# Substitutions in an antibody Fv against Cx9C motif-containing protein 4

The target is the mitochondrial Cx9C motif-containing protein 4 of Ophiocordyceps australis.

Target sequence: MTKDSPRSDVDAQPPCHPRACAIQNCLVSNNYNEAKCQAAVRALYDCCDAFYERYGNDASTPSCPMASLLQLKMRQLNKQN

Starting Fv, numbered sequentially along each chain: VH: EVQLVESGGGLVQPGGSLRLSCATSGYDIGTWRAHWVRQAPGKGLEWVASIFVVFSAMNYNQRFKGRFTISLDKSKRTAYLQMNSLRAEDTAVYYCASEDRNGEDYWGQGTLVTVSS VL: DIQMTQSPSSLSASVGDRVTITCRASQSDDDDSDVFVHWYQQKPGKAPKVLISYASILQSGVPSRFSGSGSGTDFTLTISSLQPEDFATYYCQHEGFFSVTFGQGTKVEIK

Predicted starting complex, target first:
């Protein structure tokens, strides 16, 4: 959960779960100030992108939206840079 | 088919508290976000709060900050809205809605909350 | 937070008319590919029903006379040939990651 390489959590159980935990930890630590946690959200979606790259778009993990929806949500998040 | 059923609405006095429930039934691929949306009589839709199911990350309309709390019990497939310090202006039908991991939306039929002396 | 302003607030039209409802976001970015707006139909006494997702994606079971377009700050819902069952109130909704905003609604009445 504390690593700088979010894509390595593709191998977690469930895949990318540590990135989901990191978002909740960020919100708790920042009194639910969502703007301070956009990097943690980006890290989850980066992990999800790596998950689909490795296992194919037909794979699934509860930590991630489905692949086509992931791309739309990542584009929205990148606009908020 | 996925169905959402709200419950817990009713009549409450100003200053009171109420807890709404939204139970999910039927087969699905898993809920990504759950929402509470309200509609005062004769008025439009107003977003109240959301929760990301997997990591329980919560987001609130700032109008309700400090008074309303969304939460989730994954084992019961149920989302909750705790409403405190209720006011007459909180009188509304409260809908739960969800987005699954494929982006499909589901809505319940709503539960009425009336705040009146 | 994004504010969504719908226009018009209400309208009356005849069966067969083309109806256009617009929604404008209070903020925009420079990327014309922003499509995170959804359109809902609500009939009296019923829960809202999604018609169009992500500006232009027609939802399953929704008649093809409904369509959506737009990006950035300006979004449009079109009903190409209004039917009696289209009497309803229509809402746009902007999906931010951390917040959700509905427009104030457009009531469509059939003459």
């Amino acid at each position: 959960m504390t690593k700088d390489s979010p894509r390595s959590d593709v191998d977690a159980q469930p895949p990318c779960h540590p990135r989901a935990c990191a978002i909740q930890n960020c919100l708790v630590s920042n009194n639910y100030n969502e703007a301070k946690c956009q990097a943690a959200v980006r890290a989850l979606y980066d992990c999800c992108d790596a998950f689909y790259e490795r296992y194919g778009n037909d794979a699934s993990t509860p930590s991630c939206p489905m692949a086509s929806l992931l791309q739309l949500k990542m584009r929205q998040l990148n606009k908020q840079n | 088919e996925v169905q959402l059923v709200e419950s817990g609405g009713g009549l409450v006095q100003p200053g009171g508290s109420l807890r709404l429930s939204c139970a999910t039934s039927g087969y699905d691929i898993g809920t990504w976000r759950a929402h509470w949306v309200r509609q005062a009589p004769g008025k439009g839709l107003e977003w109240v709060a959301s929760i990301f199911v997997v990591f329980s990350a919560m987001n609130y309309n700032q109008r309700f900050k400090g008074r309303f709390t969304i939460s989730l019990d994954k084992s019961k497939r149920t989302a909750y809205l705790q409403m405190n310090s209720l006011r007459a202006e909180d009188t509304a039908v409260y809908y739960c809605a969800s987005e699954d991991r494929n982006g499909e939306d589901y809505w319940g039929q709503g539960t009425l909350v009336t705040v009146s002396s | 937070d994004i504010q969504m302003t719908q226009s018009p607030s209400s309208l009356s039209a005849s069966v067969g008319d083309r109806v256009t409802i617009t929604c404008r976001a209070s903020q925009s970015d420079d990327d014309d590919s922003d499509v995170f707006v959804h359109w809902y139909q609500q009939k009296p006494g019923k829960a809202p029903k999604v018609l169009i997702s992500y500006a232009s994606i027609l939802q399953s079971g929704v008649p093809s006379r409904f369509s959506g377009s737009g990006s950035g700050t300006d979004f449009t819902l079109t009903i190409s040939s209004l039917q009696p069952e289209d009497f309803a109130t229509y809402y746009c909704q902007h999906e931010g990651f951390f917040s959700v905003t509905f427009g104030q609604g457009t009531k469509v009445e059939i003459k």

All structures and binding effects here are computed, not measured, and may be mistaken.

## Candidate 1: light F98→M

Light F98, in CDR-L3, rests against target E34 and V41. Swapped into the starting design, our first baseline, F98→M leaves predicted binding about the same.

Methionine touches target L27 instead, and the backbones of light M98 and F97 hydrogen-bond to target E34. Another nonpolar side chain can apparently stand in for the ring. The baseline keeps F98.

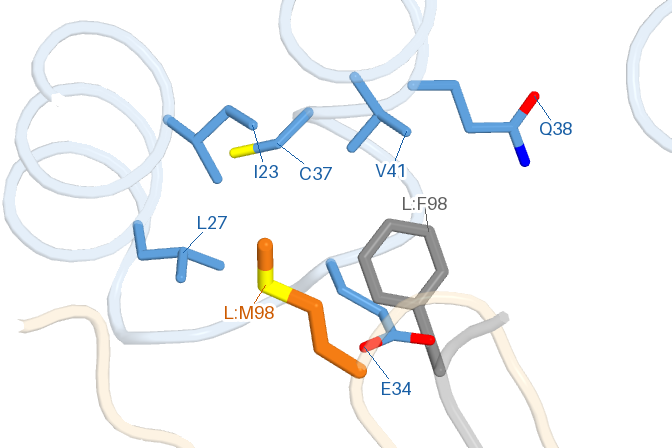
Light F98→M near target L27, E34 and V41, with the old side chain gray, the new one orange and target residues blue. Only one of the repeated predictions is pictured each time, with dashes for its possible hydrogen bonds; the text follows the consensus of the predictions, so the two can differ.

## Candidate 2: heavy N59→K

Heavy N59 only grazes target E34. This CDR-H2 substitution, N59→K, leaves modelled binding essentially as is.

Lysine forms a salt bridge with target E34, but the cost of stripping water from both charges may cancel the benefit. It is not kept.

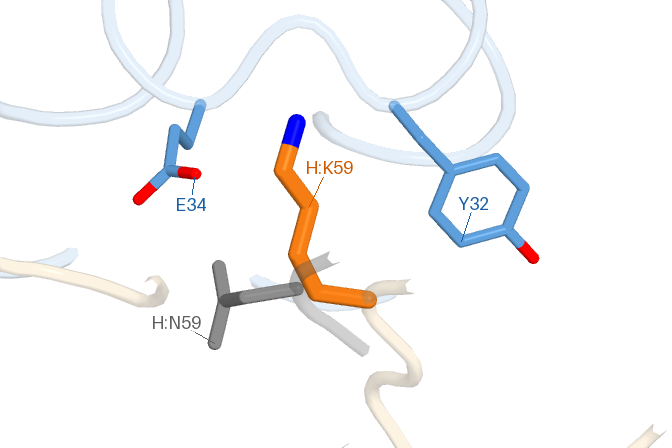
Heavy N59→K beside target Y32 and E34.

## Candidate 3: light F98→D

Aspartate replaces the light F98 ring that lies against target E34 and V41. In the prediction, this mutant looks like a large step backward.

No reliable pose emerges. Plausibly, the acid gives up nonpolar packing and repels target E34.

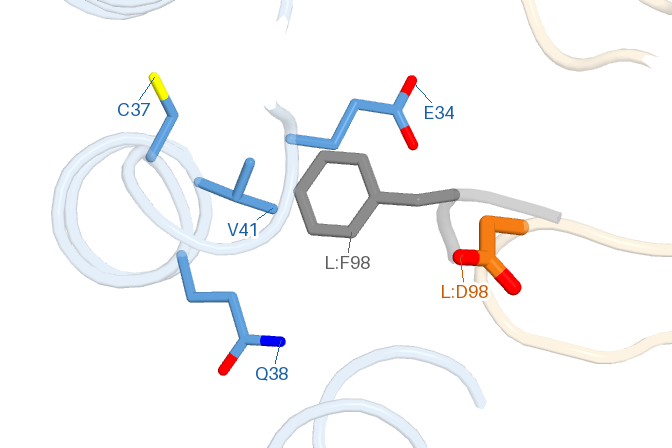
Light F98→D near target E34, Q38 and V41.

## Candidate 4: light F98→Y

Tyrosine adds a hydroxyl to the same ring, next to target E34 and V41. Computed against the baseline, F98→Y is negative for binding.

The complex is too uncertain to read contacts from. The result suggests that a polar tip is unwelcome even when the ring remains.

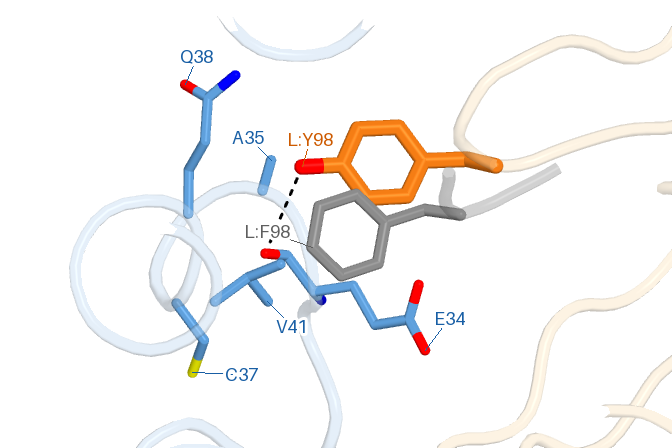
Light F98→Y near target E34, C37 and V41.

## Candidate 5: heavy R101→F

Heavy R101, in CDR-H3, hydrogen-bonds to the backbone of target T61. It also lies against target M66 and pairs with it backbone to backbone. Carrying R101→F, the Fv is predicted to bind far more weakly than the baseline.

The variant cannot be placed with confidence. A likely cause is that a phenyl ring cannot donate arginine's hydrogen bond.

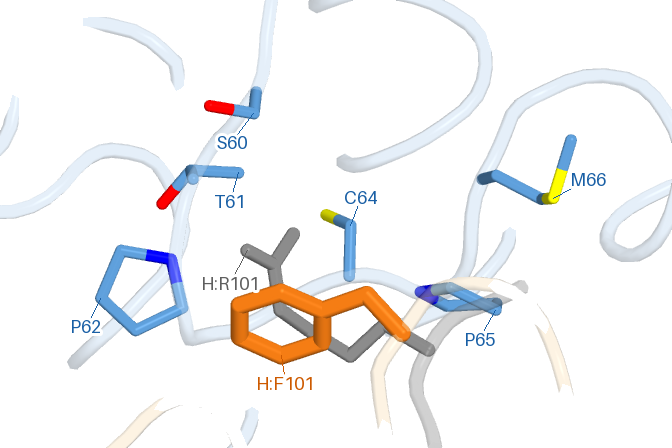
Heavy R101→F by target T61, P62 and M66.

## Candidate 6: heavy R101→E

Glutamate reverses the charge of the residue that holds target T61 and M66. Placed in the baseline, R101→E impairs predicted binding.

There is no dependable pose, but a carboxylate would be a poor partner for the loop's backbone carbonyls, since both are hydrogen-bond acceptors.

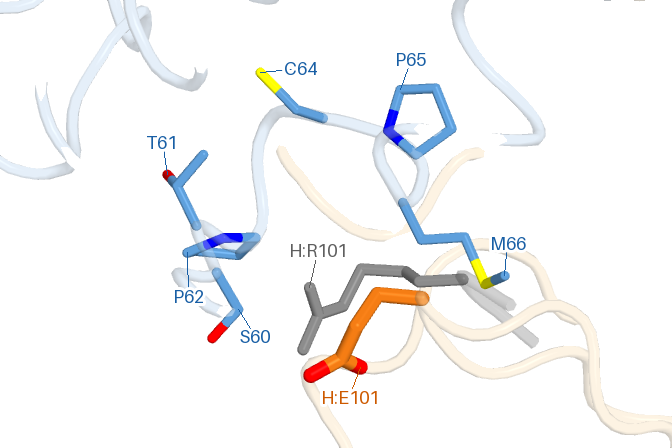
Heavy R101→E by target T61, C64 and M66.

## Candidate 7: heavy R101→W

Tryptophan takes arginine's place against target T61 and M66. This CDR-H3 substitution weakens modelled binding.

Its contacts are unresolved. Tryptophan has a hydrogen-bond donor, but its rigid, neutral ring probably cannot mimic arginine's reach and charge. Heavy R101 stays.

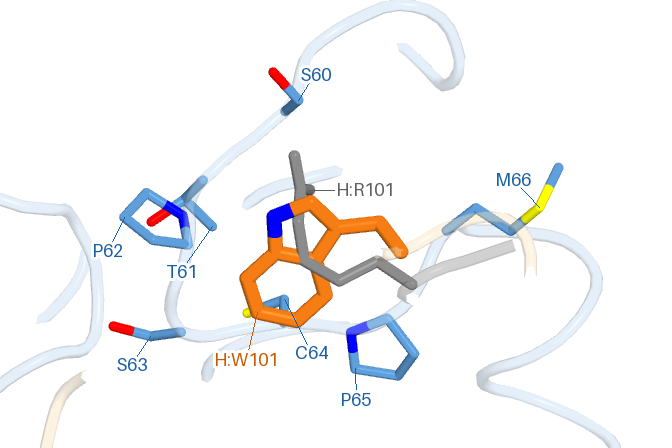
Heavy R101→W along target residues S60 to M66.

## Candidate 8: light F98→H

Histidine puts a smaller, polar ring where light F98 meets target E34 and V41. As modelled, the mutant looks like a major setback.

No trustworthy pose results. Together with aspartate, tyrosine and methionine, it suggests that nonpolar character matters more here than aromaticity.

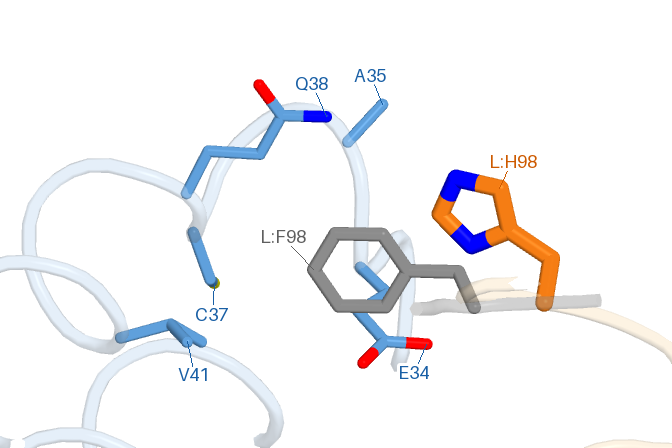
Light F98→H near target E34, Q38 and V41.

## Candidate 9: heavy S56→D

Heavy S56, in CDR-H2, just brushes target Q24. Compared with the baseline, the computed outcome of S56→D is flat.

Aspartate finds no lasting contact, which may explain the indifference, although light F98 gains a backbone hydrogen bond to target E34. The starting design remains the baseline.

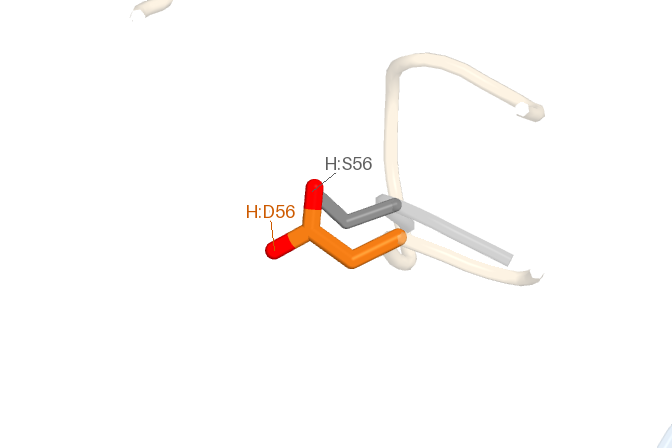
Heavy S56→D, with the old binder overlaid on the new pose and no target residue near enough to draw.

## Candidate 10: heavy F55→V and light V35→E

Heavy F55, in CDR-H2, sits against target A20, I23 and L44, while light V35, in CDR-L1, has no stable contact. With both F55→V and V35→E, the Fv is expected to be a stronger binder than the baseline.

Heavy V55 fits against target A20 and C21. Light E35 hydrogen-bonds to target Q38, though it lies near the like charge of target E34. Elsewhere, heavy F52 reaches target A20 and heavy W32 reaches target L44. Light F97 gains a backbone hydrogen bond to target E34, while light F98 loses its packing there.

The smaller valine may let its neighbors settle onto the helices, but this candidate cannot separate the two substitutions. Both enter the baseline.

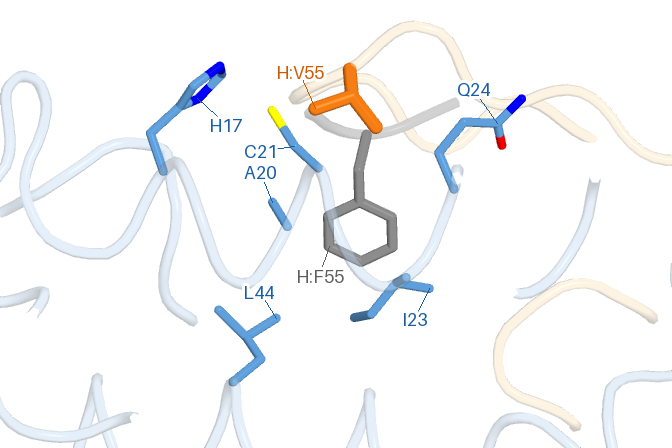
Heavy F55→V among target A20, C21, I23 and L44.

## Candidate 11: heavy R33→E and light Y54→E

Heavy R33, in CDR-H1, sits near the like charge of target K73, and light Y54, in CDR-L2, leans on target L72. Swapped into the baseline together, the two glutamates severely impair predicted binding.

No pose is reliable, and neither substitution can be blamed alone. Losing tyrosine's packing might outweigh any relief of repulsion. The pair is dropped.

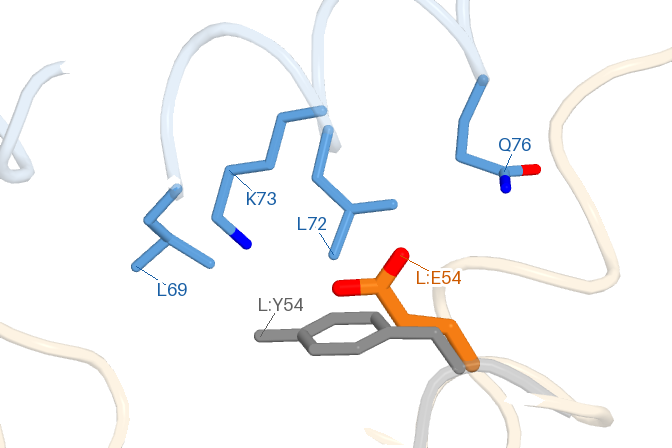
Light Y54→E, overlaid on the earlier design's pose, near target L69, L72, K73 and Q76.

## Candidate 12: light D34→E

Light D34 forms a salt bridge with target R42. Lengthening this CDR-L1 acid by one methylene, D34→E, strengthens modelled binding.

Light E34 now bridges to target K73, hydrogen-bonds to target Y45 and makes a backbone hydrogen bond to target Q38. Light D32 takes over target R42, light S33 meets target Q38, and heavy V54 meets target A20. The extra reach seems to let the loop engage both basic residues at once. This becomes the baseline.

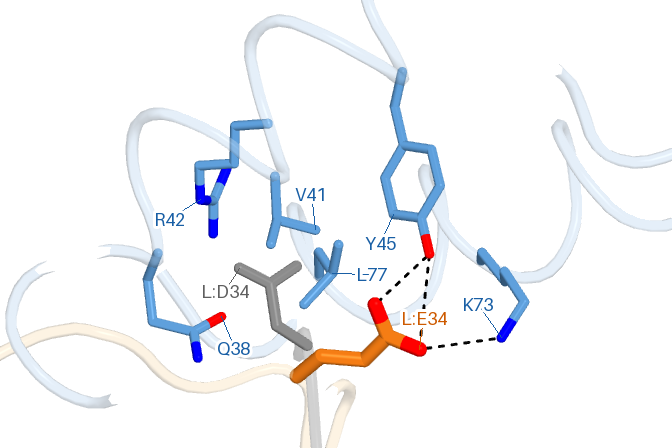
Light D34→E among target Q38, R42, Y45 and K73.

## Candidate 13: light D31→L

Light D31, in CDR-L1, has no persistent contact with the target. In the prediction, the D31→L mutant looks like a wash.

Leucine skims target Q80 and N81, probably burying too little surface to help. The salt bridge from light D32 to target R42 disappears without evident net cost. The baseline stands.

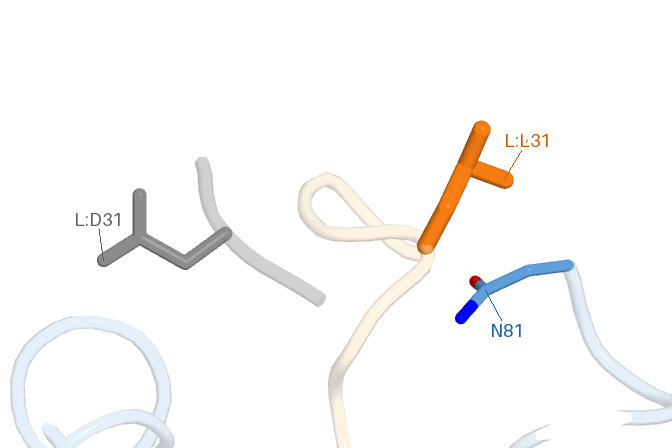
Light D31→L near target N81, with the old binder overlaid on the new pose.

## Candidate 14: heavy N59→L

In the current baseline, heavy N59 hydrogen-bonds to target E34. Computed against it, N59→L is neutral for binding.

Leucine rests on target Y32 and E34, and light S99 gains a backbone hydrogen bond to the latter. Hydrogen bonds are lost from heavy N102 to target S68 and from light E34 to target Q38 and Y45. Gains and losses appear to balance, and heavy N59 stays.

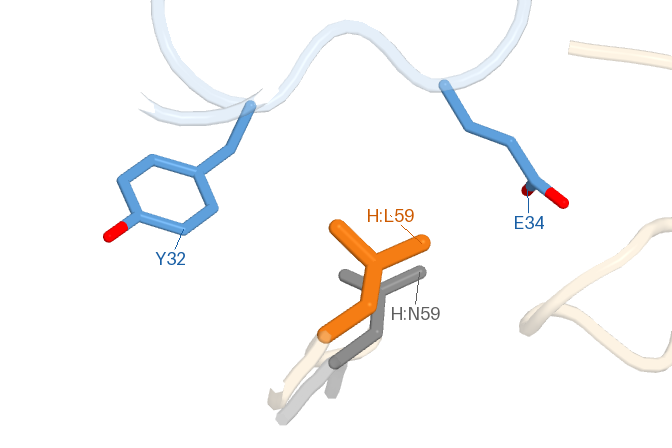
Heavy N59→L beside target Y32 and E34.

## Candidate 15: light G96→E

Light G96, in CDR-L3, makes no consistent target contact. Carrying G96→E, the Fv is predicted to bind more strongly than the baseline.

The glutamate lies near the like charge of target E34, which does not explain the gain. The effect may be indirect: heavy N59 now hydrogen-bonds to the backbone of target Y32, and light Y54 touches target L69 and hydrogen-bonds to target K73. Heavy I29 loses its packing against target M66, and heavy N102 its hydrogen bond to target S68. The substitution is carried forward.

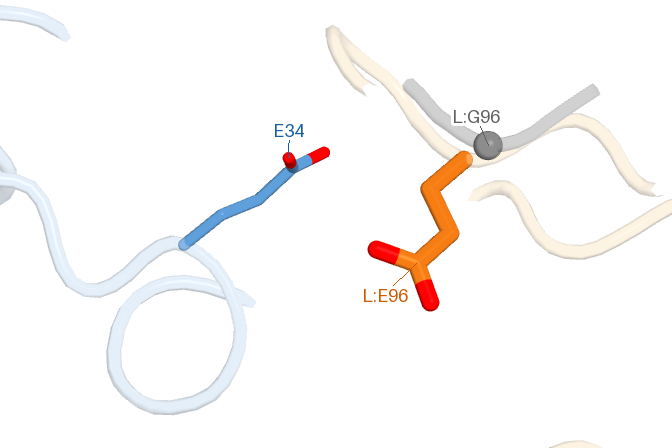
Light G96→E near target E34.

## Candidate 16: heavy V54→N

Heavy V54, in CDR-H2, nestles against target A20 and S63. Introduced into the baseline, V54→N sharply reduces predicted binding.

Asparagine contacts target P62 and hydrogen-bonds to its backbone, and heavy E99 gains a salt bridge with target K73. However, heavy F52, V55 and R101 lose their packing against target A20, C21 and P62, respectively. The new polar bonds apparently cannot repay the disrupted fit, so valine stays.

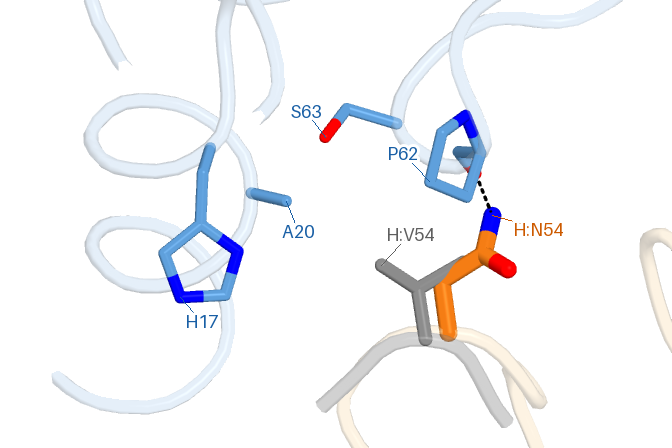
Heavy V54→N among target H17, A20, P62 and S63.

## Candidate 17: heavy V55→F

Heavy V55 touches target A20 and C21. Restoring the original CDR-H2 phenylalanine greatly weakens modelled binding.

The ring keeps only target A20, which heavy F52 no longer reaches. Hydrogen bonds from heavy N59 to target Y32 and from light Y54 to target K73 vanish, though light F97 and F98 gain packing against target Y45 and V41. This reversal isolates position 55 and supports valine's contribution, probably through its smaller size. Valine is retained.

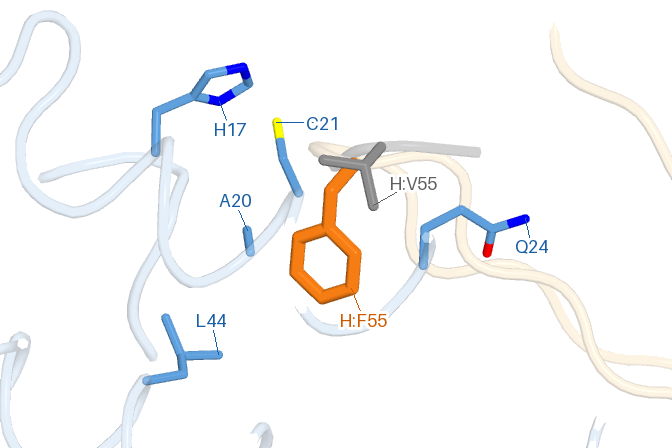
Heavy V55→F near target A20, C21 and Q24.

## Candidate 18: heavy G30→N and light F98→L

Heavy G30, in CDR-H1, has no regular target partner. Light F98 now lies against target I23, L27 and E34, with a backbone hydrogen bond to the last. With G30→N and F98→L, predicted binding looks much the same.

Heavy N30 also finds no steady partner, and light L98 keeps only the backbone bond. Light E34 gains contact with target L77, while light S33 leaves target Q38 and light E95 loses its salt bridge to target K73. Though not tested alone, leucine fits the idea that light position 98 tolerates nonpolar replacements. Neither substitution is kept.

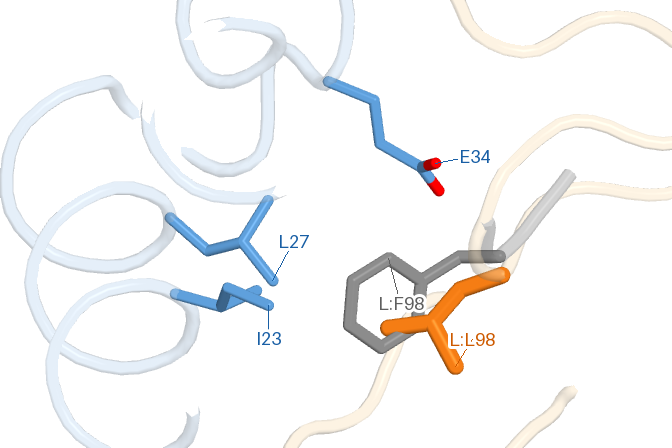
Light F98→L near target I23, L27 and E34.

## The final design

The best design overall is candidate 15, which carries heavy F55→V with light D34→E, V35→E and G96→E. It is predicted to bind far better than the start, and its modelled interface is confident.

Final sequence: VH: EVQLVESGGGLVQPGGSLRLSCATSGYDIGTWRAHWVRQAPGKGLEWVASIFVVVSAMNYNQRFKGRFTISLDKSKRTAYLQMNSLRAEDTAVYYCASEDRNGEDYWGQGTLVTVSS VL: DIQMTQSPSSLSASVGDRVTITCRASQSDDDDSEEFVHWYQQKPGKAPKVLISYASILQSGVPSRFSGSGSGTDFTLTISSLQPEDFATYYCQHEEFFSVTFGQGTKVEIK

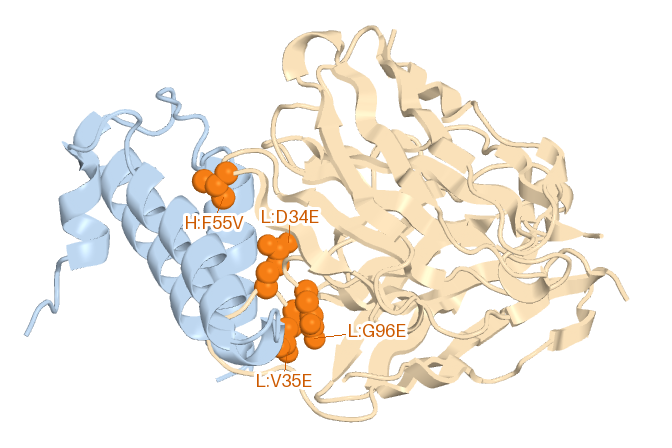
The final complex, with the target pale blue, the binder pale orange and side chains that differ from the start as orange spheres.

## What this target wants from a binder

On the heavy chain, the predictions favor compact nonpolar side chains at positions 54 and 55, where valines join heavy F52 around target A20. They also favor arginine at heavy 101, donating hydrogen bonds to the backbone of target T61 and C64, on a loop that heavy W32 also covers.

On the light chain, they favor glutamate at 34, long enough to reach target Y45 and K73, and a nonpolar residue at 98, near target I23 and L27. Glutamate at light 96 is favored for unclear reasons, while light E35 was never tested alone. Light F36 and Y54 supply aromatic packing along the helix bearing target K73.

The predictions disfavor polar or charged residues at light 98, aromatic or acidic ones at heavy 101, asparagine at heavy 54, a bulky ring at heavy 55, and paired glutamates at heavy 33 and light 54. An added salt bridge or hydrogen bond does not by itself ensure better predicted binding, so judge each substitution by what happens across the whole interface.